Fitting a nanobody to a mixed surface on an E2/UBC family protein

This site poses two chemical problems side by side. Aromatic and aliphatic side chains offer a surface that a binder can shield from water, while a nearby glutamate and exposed loop backbone need hydrogen-bond partners if they are covered. The target is an E2/UBC family protein from Alphaproteobacteria, and the binder is a 123-residue nanobody.

Target sequence: MTIGSISLPSGWSRAATSIRFLVPTGYPFAAPECFWADNDLMLEGGRMPCNAGNNNIIPETAEPGLWFSWHVQAWNPNRDTLSSWMNTIADRLRRLQ

Starting nanobody: QVQLVETGGGLVQAGGSLRLSCAASGSTSSLFIMGWFRQAPGKEREFVATILRRSGSTYYADSVKGRFTISRDNGKNMVYLQMHSLKPEDTAIYYCAADEMYRLATSDDYAYWGQGTQVTVSS

This is the structural model for those sequences.
Amino acid sequence: MTIGSISLPSGWSRAATSIRFLVPTGYPFAAPECFWADNDLMLEGGRMPCNAGNNNIIPETAEPGLWFSWHVQAWNPNRDTLSSWMNTIADRLRRLQ
Amino acid sequence: QVQLVETGGGLVQAGGSLRLSCAASGSTSSLFIMGWFRQAPGKEREFVATILRRSGSTYYADSVKGRFTISRDNGKNMVYLQMHSLKPEDTAIYYCAADEMYRLATSDDYAYWGQGTQVTVSS
């Protein structure tokens, strides 16, 4: 389980969120395909983001999180890294969807 | 929305092999995770194996590691459980389960369930 932090644009209920994700067993040949943000994160007005669900228990913890389905469209194991994955998470969270 | 149908159960001698299949139909493009659970008479339903549909990453209960293999064929909307070195303790109804979100392997709160298929392992 890896932990990070991301600043959020206007349109979210918070200015920043913690990020957690699993590193798949076959990394880098297997790509990450989901992540968790803070459980109480919402779009402005209390809307739930797309392809997401809250109260999802984060693996290796007893803590709930806001789960997102997200993946790199064309993952390249010779080029993509966990840092590039974090940039992709940031790209998801710039979308107010 | 999503229907799951298990096949492949039956009677097999201890040490034998059996392959279970789960066919998914309906709104299957949104499924994130699929897996197998089992329930023996008088016992709680227990986790057997799960697979993430996109990556194929797998997770197994300790009691079946090295003997069972979960796999999927996304083109056919199928998930399989190949069982080897079967023991009488593997006797149970085996259920296919699926969800649109990640679920803990030990949780039985998956959104979709099949009706189950009986596996009986005789000594």

All structures and binding effects here are predicted by computation, and none is measured. Numbering runs sequentially along each chain, without an antibody scheme. Each step edits the baseline, the best design so far, and is judged against it.

Step 1 combines F32I in CDR1, L52H in CDR2 and L104I in CDR3. In the starting design, F32 rests on target E33, C34 and W67, L52 on E33, and L104 on I57 and P59. The predicted effect is negative. The variant has no reliable placement on the target, and with all three loops altered, no single edit can be blamed.

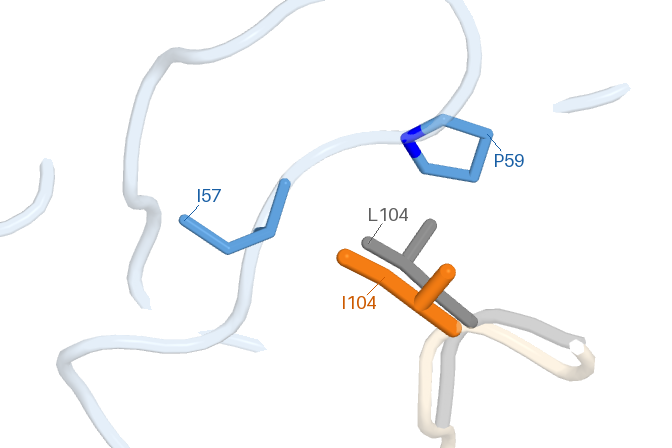
L104I is overlaid on the earlier pose near target I57 and P59, with the old side chain gray, the new one orange and target residues blue. These views use one predicted model apiece and draw its polar contacts as dashes; the text goes by what most predictions agree on, which may be fewer bonds.

Step 2 makes M101Q, Y102L and L104F, all in CDR3. M101 touches target W67, and L104 touches I57 and P59. Y102 lies against target L22, W36, P59 and W67, with a backbone hydrogen bond to N56. The set is computed to be unfavorable. Its binding mode is uncertain, and losing the ring at 102 is only one possible cause.

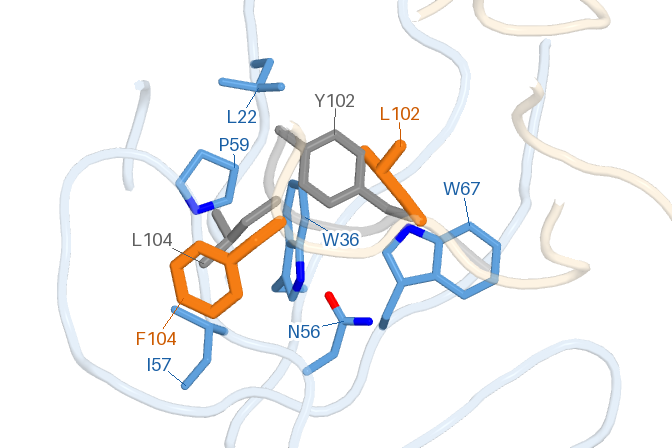
Y102L and L104F are overlaid on the earlier pose among target L22, W36, N56, I57, P59 and W67.

Step 3 is S55R in CDR2, replacing a serine that hydrogen-bonds to target E33. The predicted effect is negative. Arginine looks like a natural partner for glutamate, but no dependable pose emerges. Perhaps the loop, as it stands, cannot position the longer side chain.

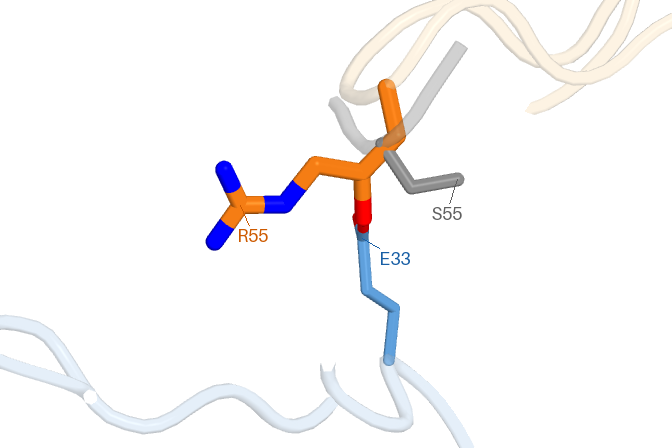
S55R is shown beside target E33.

Step 4, Y102F, removes the hydroxyl from the ring that contacts target L22, W36, P59 and W67. This is computed to be favorable, and F102 enters the baseline. The same packing and the backbone bond to target N56 persist. The hydroxyl has no evident partner, so phenylalanine probably fills this nonpolar space without the cost of taking a polar group out of water.

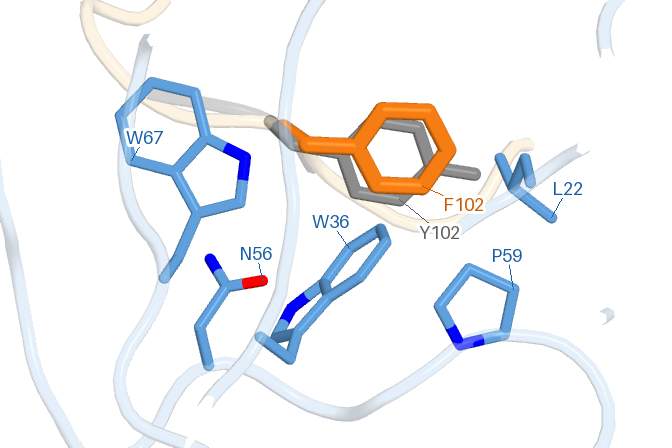
Y102F is shown with target L22, W36, N56, P59 and W67.

Step 5 tries S55R on the F102 baseline, again replacing the serine bonded to target E33. The edit is computed to be unfavorable here too. The complex remains ill defined, so the change in CDR3 apparently does not help CDR2 accommodate arginine.

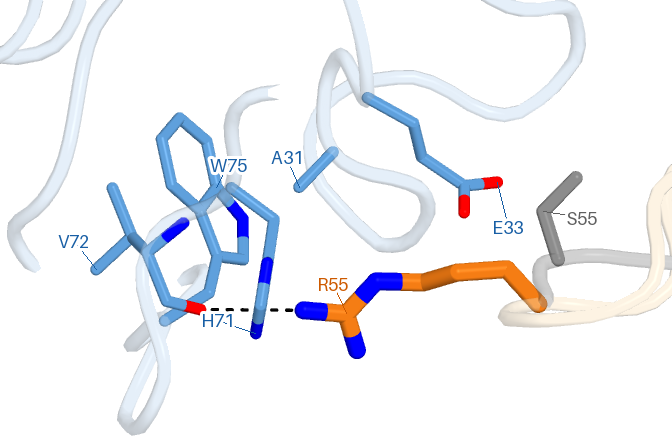
S55R is shown near target A31, E33, H71, V72 and W75.

Step 6 is F102L, exchanging the ring that sits among target L22, W36, P59 and W67 for a branched aliphatic group. The predicted effect is strongly negative, and no trustworthy pose remains. Hydrophobicity alone seems insufficient, since leucine lacks the broad, flat face that both phenylalanine and tyrosine can offer the tryptophans and proline.

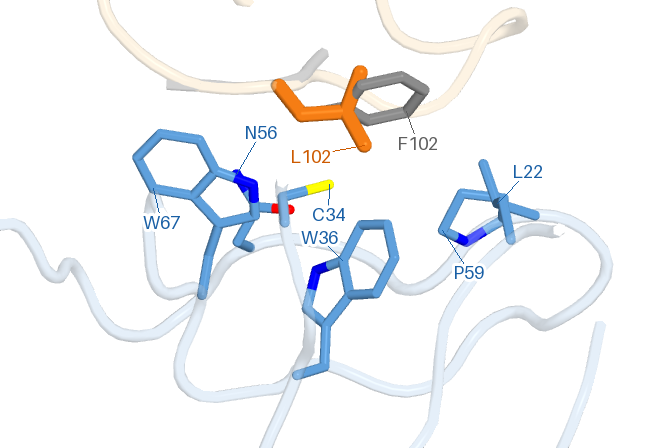
F102L is shown with target L22, C34, W36, N56, P59 and W67.

Step 7, L104R, replaces the CDR3 leucine that leans on target I57 and P59. It is computed to be unfavorable. The placement is too uncertain to assign new contacts, but a charged group is plausibly a poor match for these nonpolar neighbors.

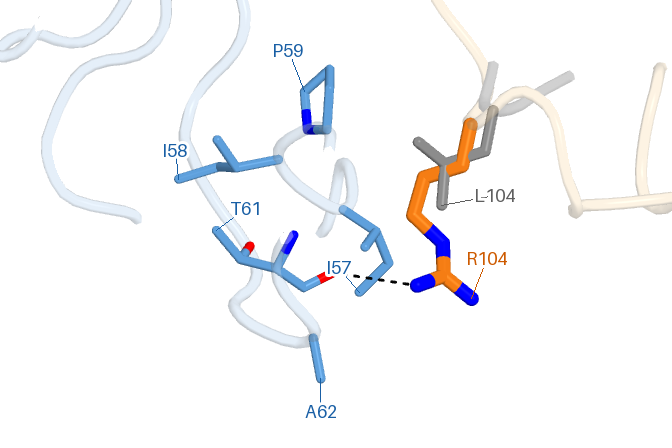
L104R is shown near target I57, I58, P59, T61 and A62.

Step 8 edits CDR2 with R54Y, S55R and S57N. R54 packs against and hydrogen-bonds to target H71, S55 bonds to E33, and S57 has no steady partner. Together their predicted effect is positive, and all three join the baseline.

Y54 keeps the packing on target H71, while R55 lies along E33 and H71 and bonds to the backbone of V72. N57 packs against target P24 and E33 and hydrogen-bonds to both E33 and the backbone of A31. The backbones of all three new residues also bond to E33, and binder F32 picks up target S69. The loop seems to cradle the glutamate cooperatively. Arginine at 55, unfavorable alone, is accommodated with these neighbors, though no edit can be credited separately.

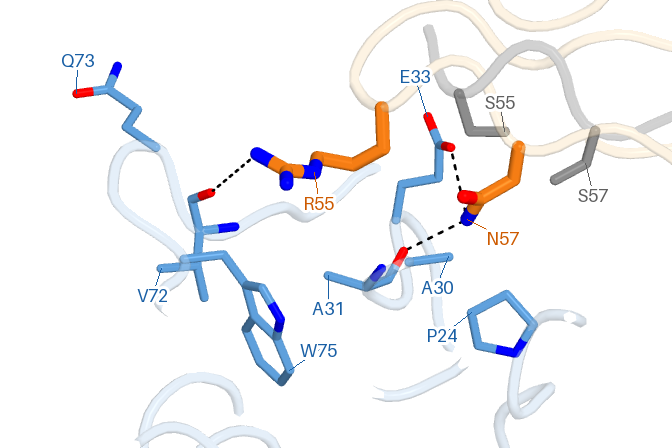
S55R and S57N are shown with target P24, A30, A31, E33, V72, Q73 and W75.

Step 9 is I33T, at a CDR1 position with no steady target contact. The edit is computed to be strongly favorable and is carried forward. T33 makes no steady contact either, although binder R55 now packs on target A31. The contacts do not explain so large a gain. A smaller, more polar residue beside F32 may let the loops settle differently.

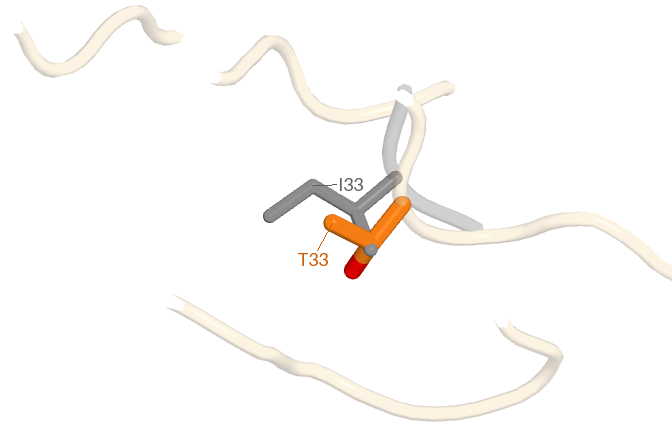
I33T is shown with no target residue close enough to draw.

Step 10 brings R55D and G56P in CDR2 and R103K in CDR3. R55 packs on target A31, E33 and H71, the backbones of R55 and G56 bond to E33, and R103 only grazes target N56. The predicted effect is strongly negative.

D55 keeps its backbone bond but packs only on target A30. P56 has no steady contact, binder N57 loses its backbone bond to E33, and K103 stays as marginal as the arginine. Proline has no backbone NH to donate, and aspartate brings like charge near the glutamate, so either could disrupt the cradle.

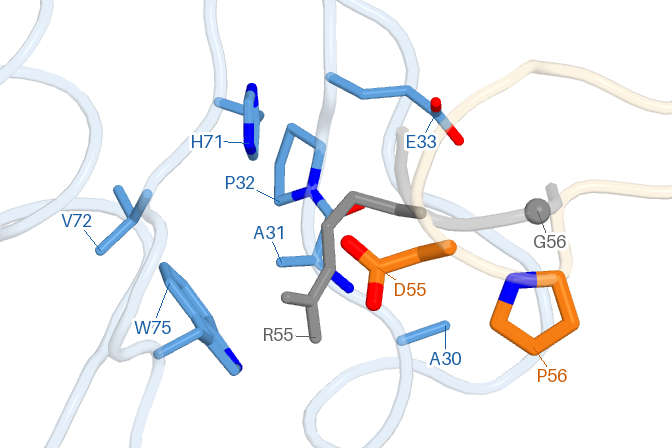
R55D and G56P are shown with target A30, A31, P32, E33, H71, V72 and W75.

Step 11, F32Q, replaces the CDR1 ring that covers target E33, C34, W67 and S69. This is computed to be highly unfavorable, with no convincing bound arrangement. A flexible amide probably cannot reproduce the ring's packing against the cysteine and tryptophan.

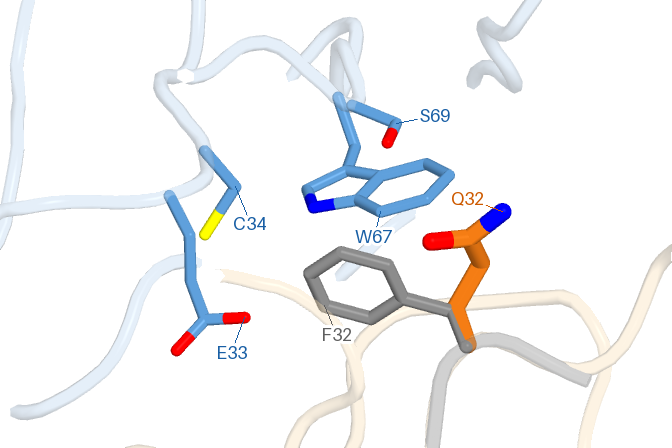
F32Q is overlaid on the earlier pose beside target E33, C34, W67 and S69.

Step 12 changes CDR2 through R53N, Y54I and G56S. R53 only brushes target E33, Y54 packs on H71, and the backbones of Y54 and G56 bond to E33. The predicted effect is sharply negative. N53 and I54 keep their predecessors' contacts, but S56 loses the backbone bond and binder R55 comes off target H71. Glycine may permit a turn that serine strains, although the other edits could contribute.

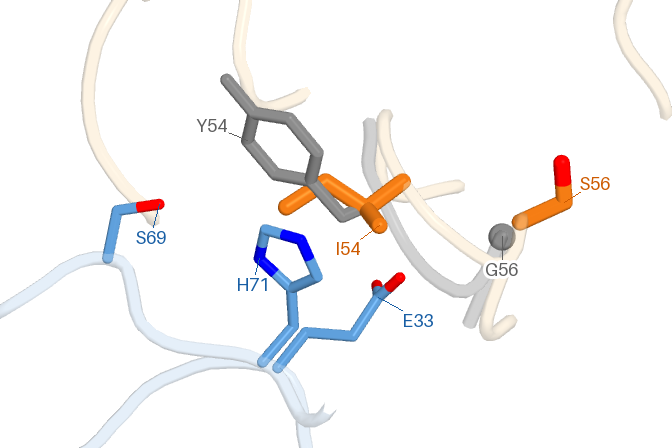
Y54I and G56S are shown with target E33, S69 and H71.

Step 13 is M101L, at a CDR3 methionine that in this baseline spans target G53 and W67. The swap is computed to be unfavorable. Leucine holds on to W67 but loses G53, which suggests that the longer, unbranched chain is needed to reach both.

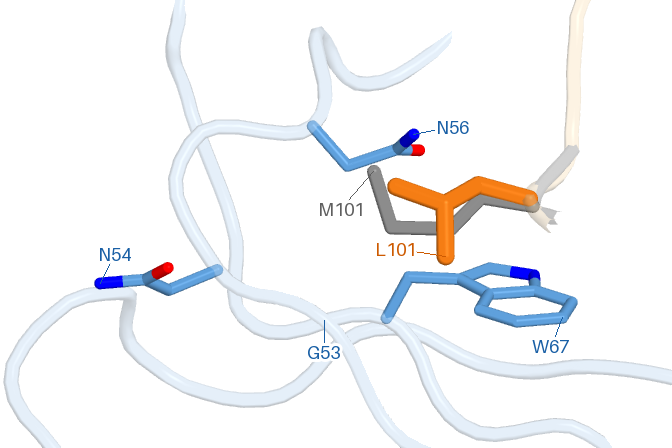
M101L is shown with target G53, N54, N56 and W67.

Step 14, F32M, puts methionine in place of the ring on target E33, C34, W67 and S69. The predicted effect is strongly negative, and the pose becomes unreliable. Since a nonpolar chain fares badly just as glutamine does, the ring's shape and rigidity probably matter.

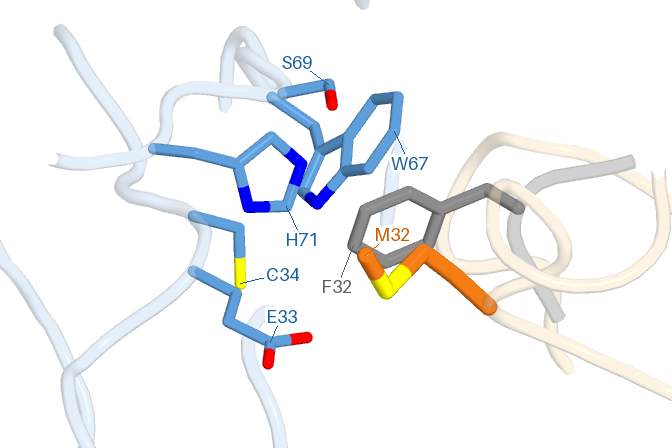
F32M is shown with target E33, C34, W67, S69 and H71.

Step 15 combines R55Y, G56N and R103L. R55 lies against target A31, E33 and H71, its backbone and that of G56 bond to E33, and R103 hardly reaches target N56. The combination is computed to be very unfavorable, leaving no well-defined complex. Disturbance of the turn around E33 is a reasonable guess, but the edits cannot be separated.

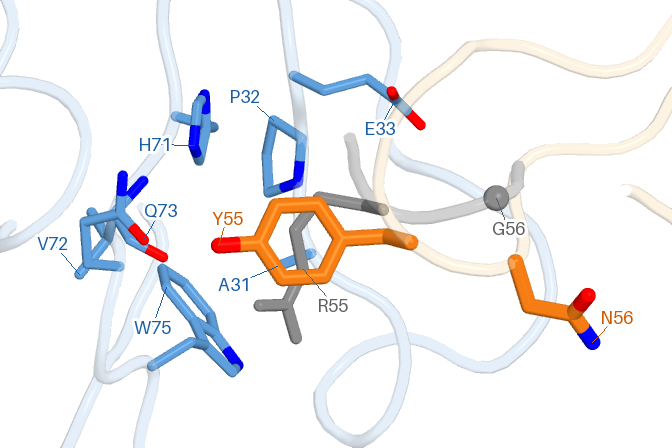
R55Y and G56N are overlaid on the earlier pose near target A31, P32, E33, H71, V72, Q73 and W75.

Step 16 makes Y54N, M101F and F102V. Y54 engages target E33 and H71, M101 touches G53 and W67, and F102 packs on L22, C34, W36, P59 and W67 while its backbone bonds to N56. The predicted effect is large and negative. No credible pose is found. Valine likely underfills the space at 102, as leucine seems to, and the new ring at 101 evidently does not make up for the other changes.

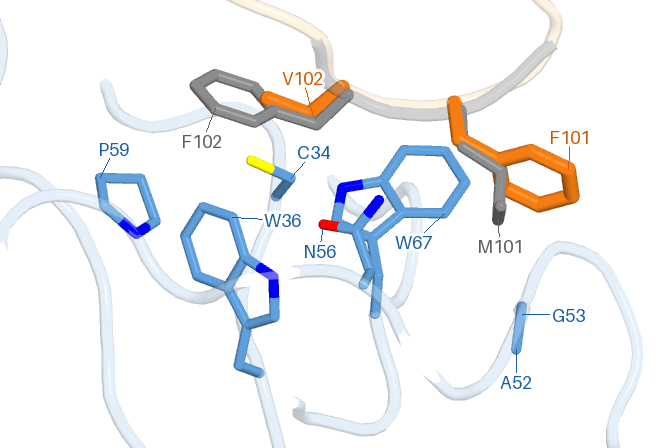
F102V and M101F are overlaid on the earlier pose among target C34, W36, A52, G53, N56, P59 and W67.

Step 17 applies Y54S, R55N and M101V. Y54 and R55 both contact target E33 and H71, R55 also touches A31, and M101 meets G53 and W67. These edits are computed to be strongly unfavorable, and the placement is unresolved. Every side chain gets shorter, so packing may be lost on both parts of the site.

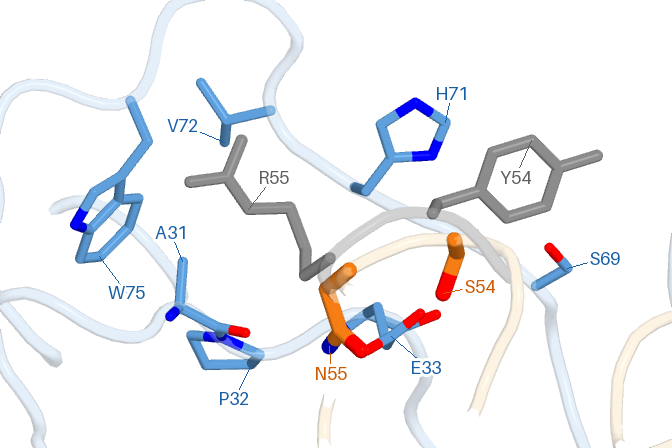
R55N and Y54S are overlaid on the earlier pose near target A31, P32, E33, S69, H71, V72 and W75.

Step 18 joins L52D, G56N and M101L. L52 packs on target E33, the G56 backbone bonds to it, and M101 contacts G53 and W67. The predicted effect is again strongly negative, without a dependable pose. M101L is less damaging alone, which points to an added cost in CDR2, perhaps from an acid beside E33 or from losing the glycine.

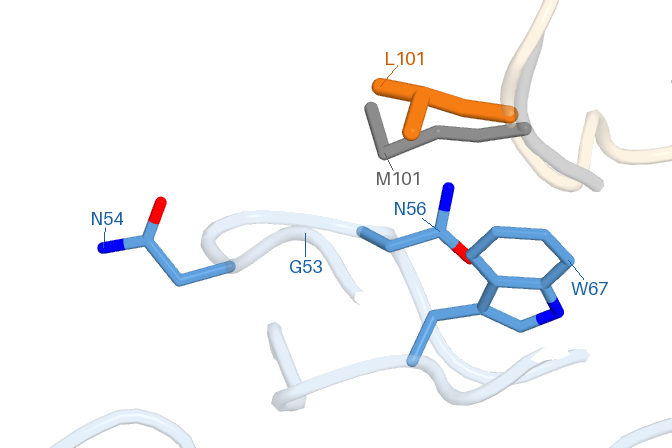
M101L is overlaid on the earlier pose with target G53, N54, N56 and W67.

The best design is the baseline from step 9, carrying I33T, R54Y, S55R, S57N and Y102F. It is predicted to bind far better than the start, with a confidently modelled interface in which binder Y59 also touches target L22.

Final nanobody: QVQLVETGGGLVQAGGSLRLSCAASGSTSSLFTMGWFRQAPGKEREFVATILRYRGNTYYADSVKGRFTISRDNGKNMVYLQMHSLKPEDTAIYYCAADEMFRLATSDDYAYWGQGTQVTVSS

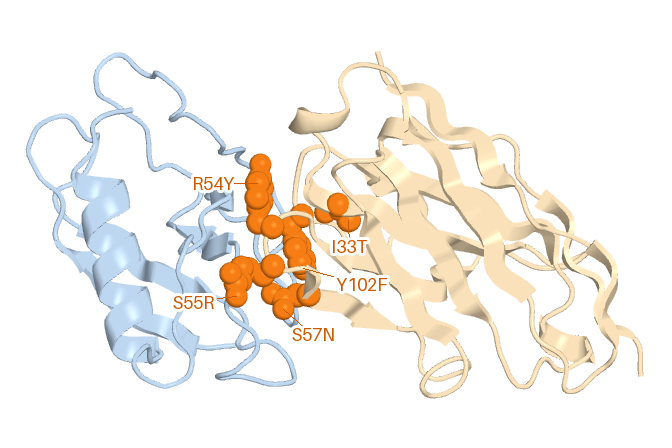
The whole final complex shows the target in pale blue, the binder in pale orange and the side chains changed from the start as orange spheres.

For this target, the predictions favor two aromatic anchors around its W67. Binder position 102 prefers phenylalanine, which also meets target L22, C34, W36 and P59, and position 32 prefers phenylalanine over target E33, C34 and S69. Flexible methionine at 101 bridges target G53 and W67, and leucine at 104 does better than arginine.

Around target E33, they favor a CDR2 loop that offers backbone hydrogen bonds, with Y54, R55 and N57 taken as a set, glycine at 56 and leucine at 52. Threonine is strongly preferred to isoleucine at binder position 33, despite making no steady contact. The changes to avoid are nonaromatic replacements at either anchor, leucine at 101, and arginine at 55 without its accompanying edits. Acids near target E33 and replacements for binder G56 also look costly, though they appear only in combinations.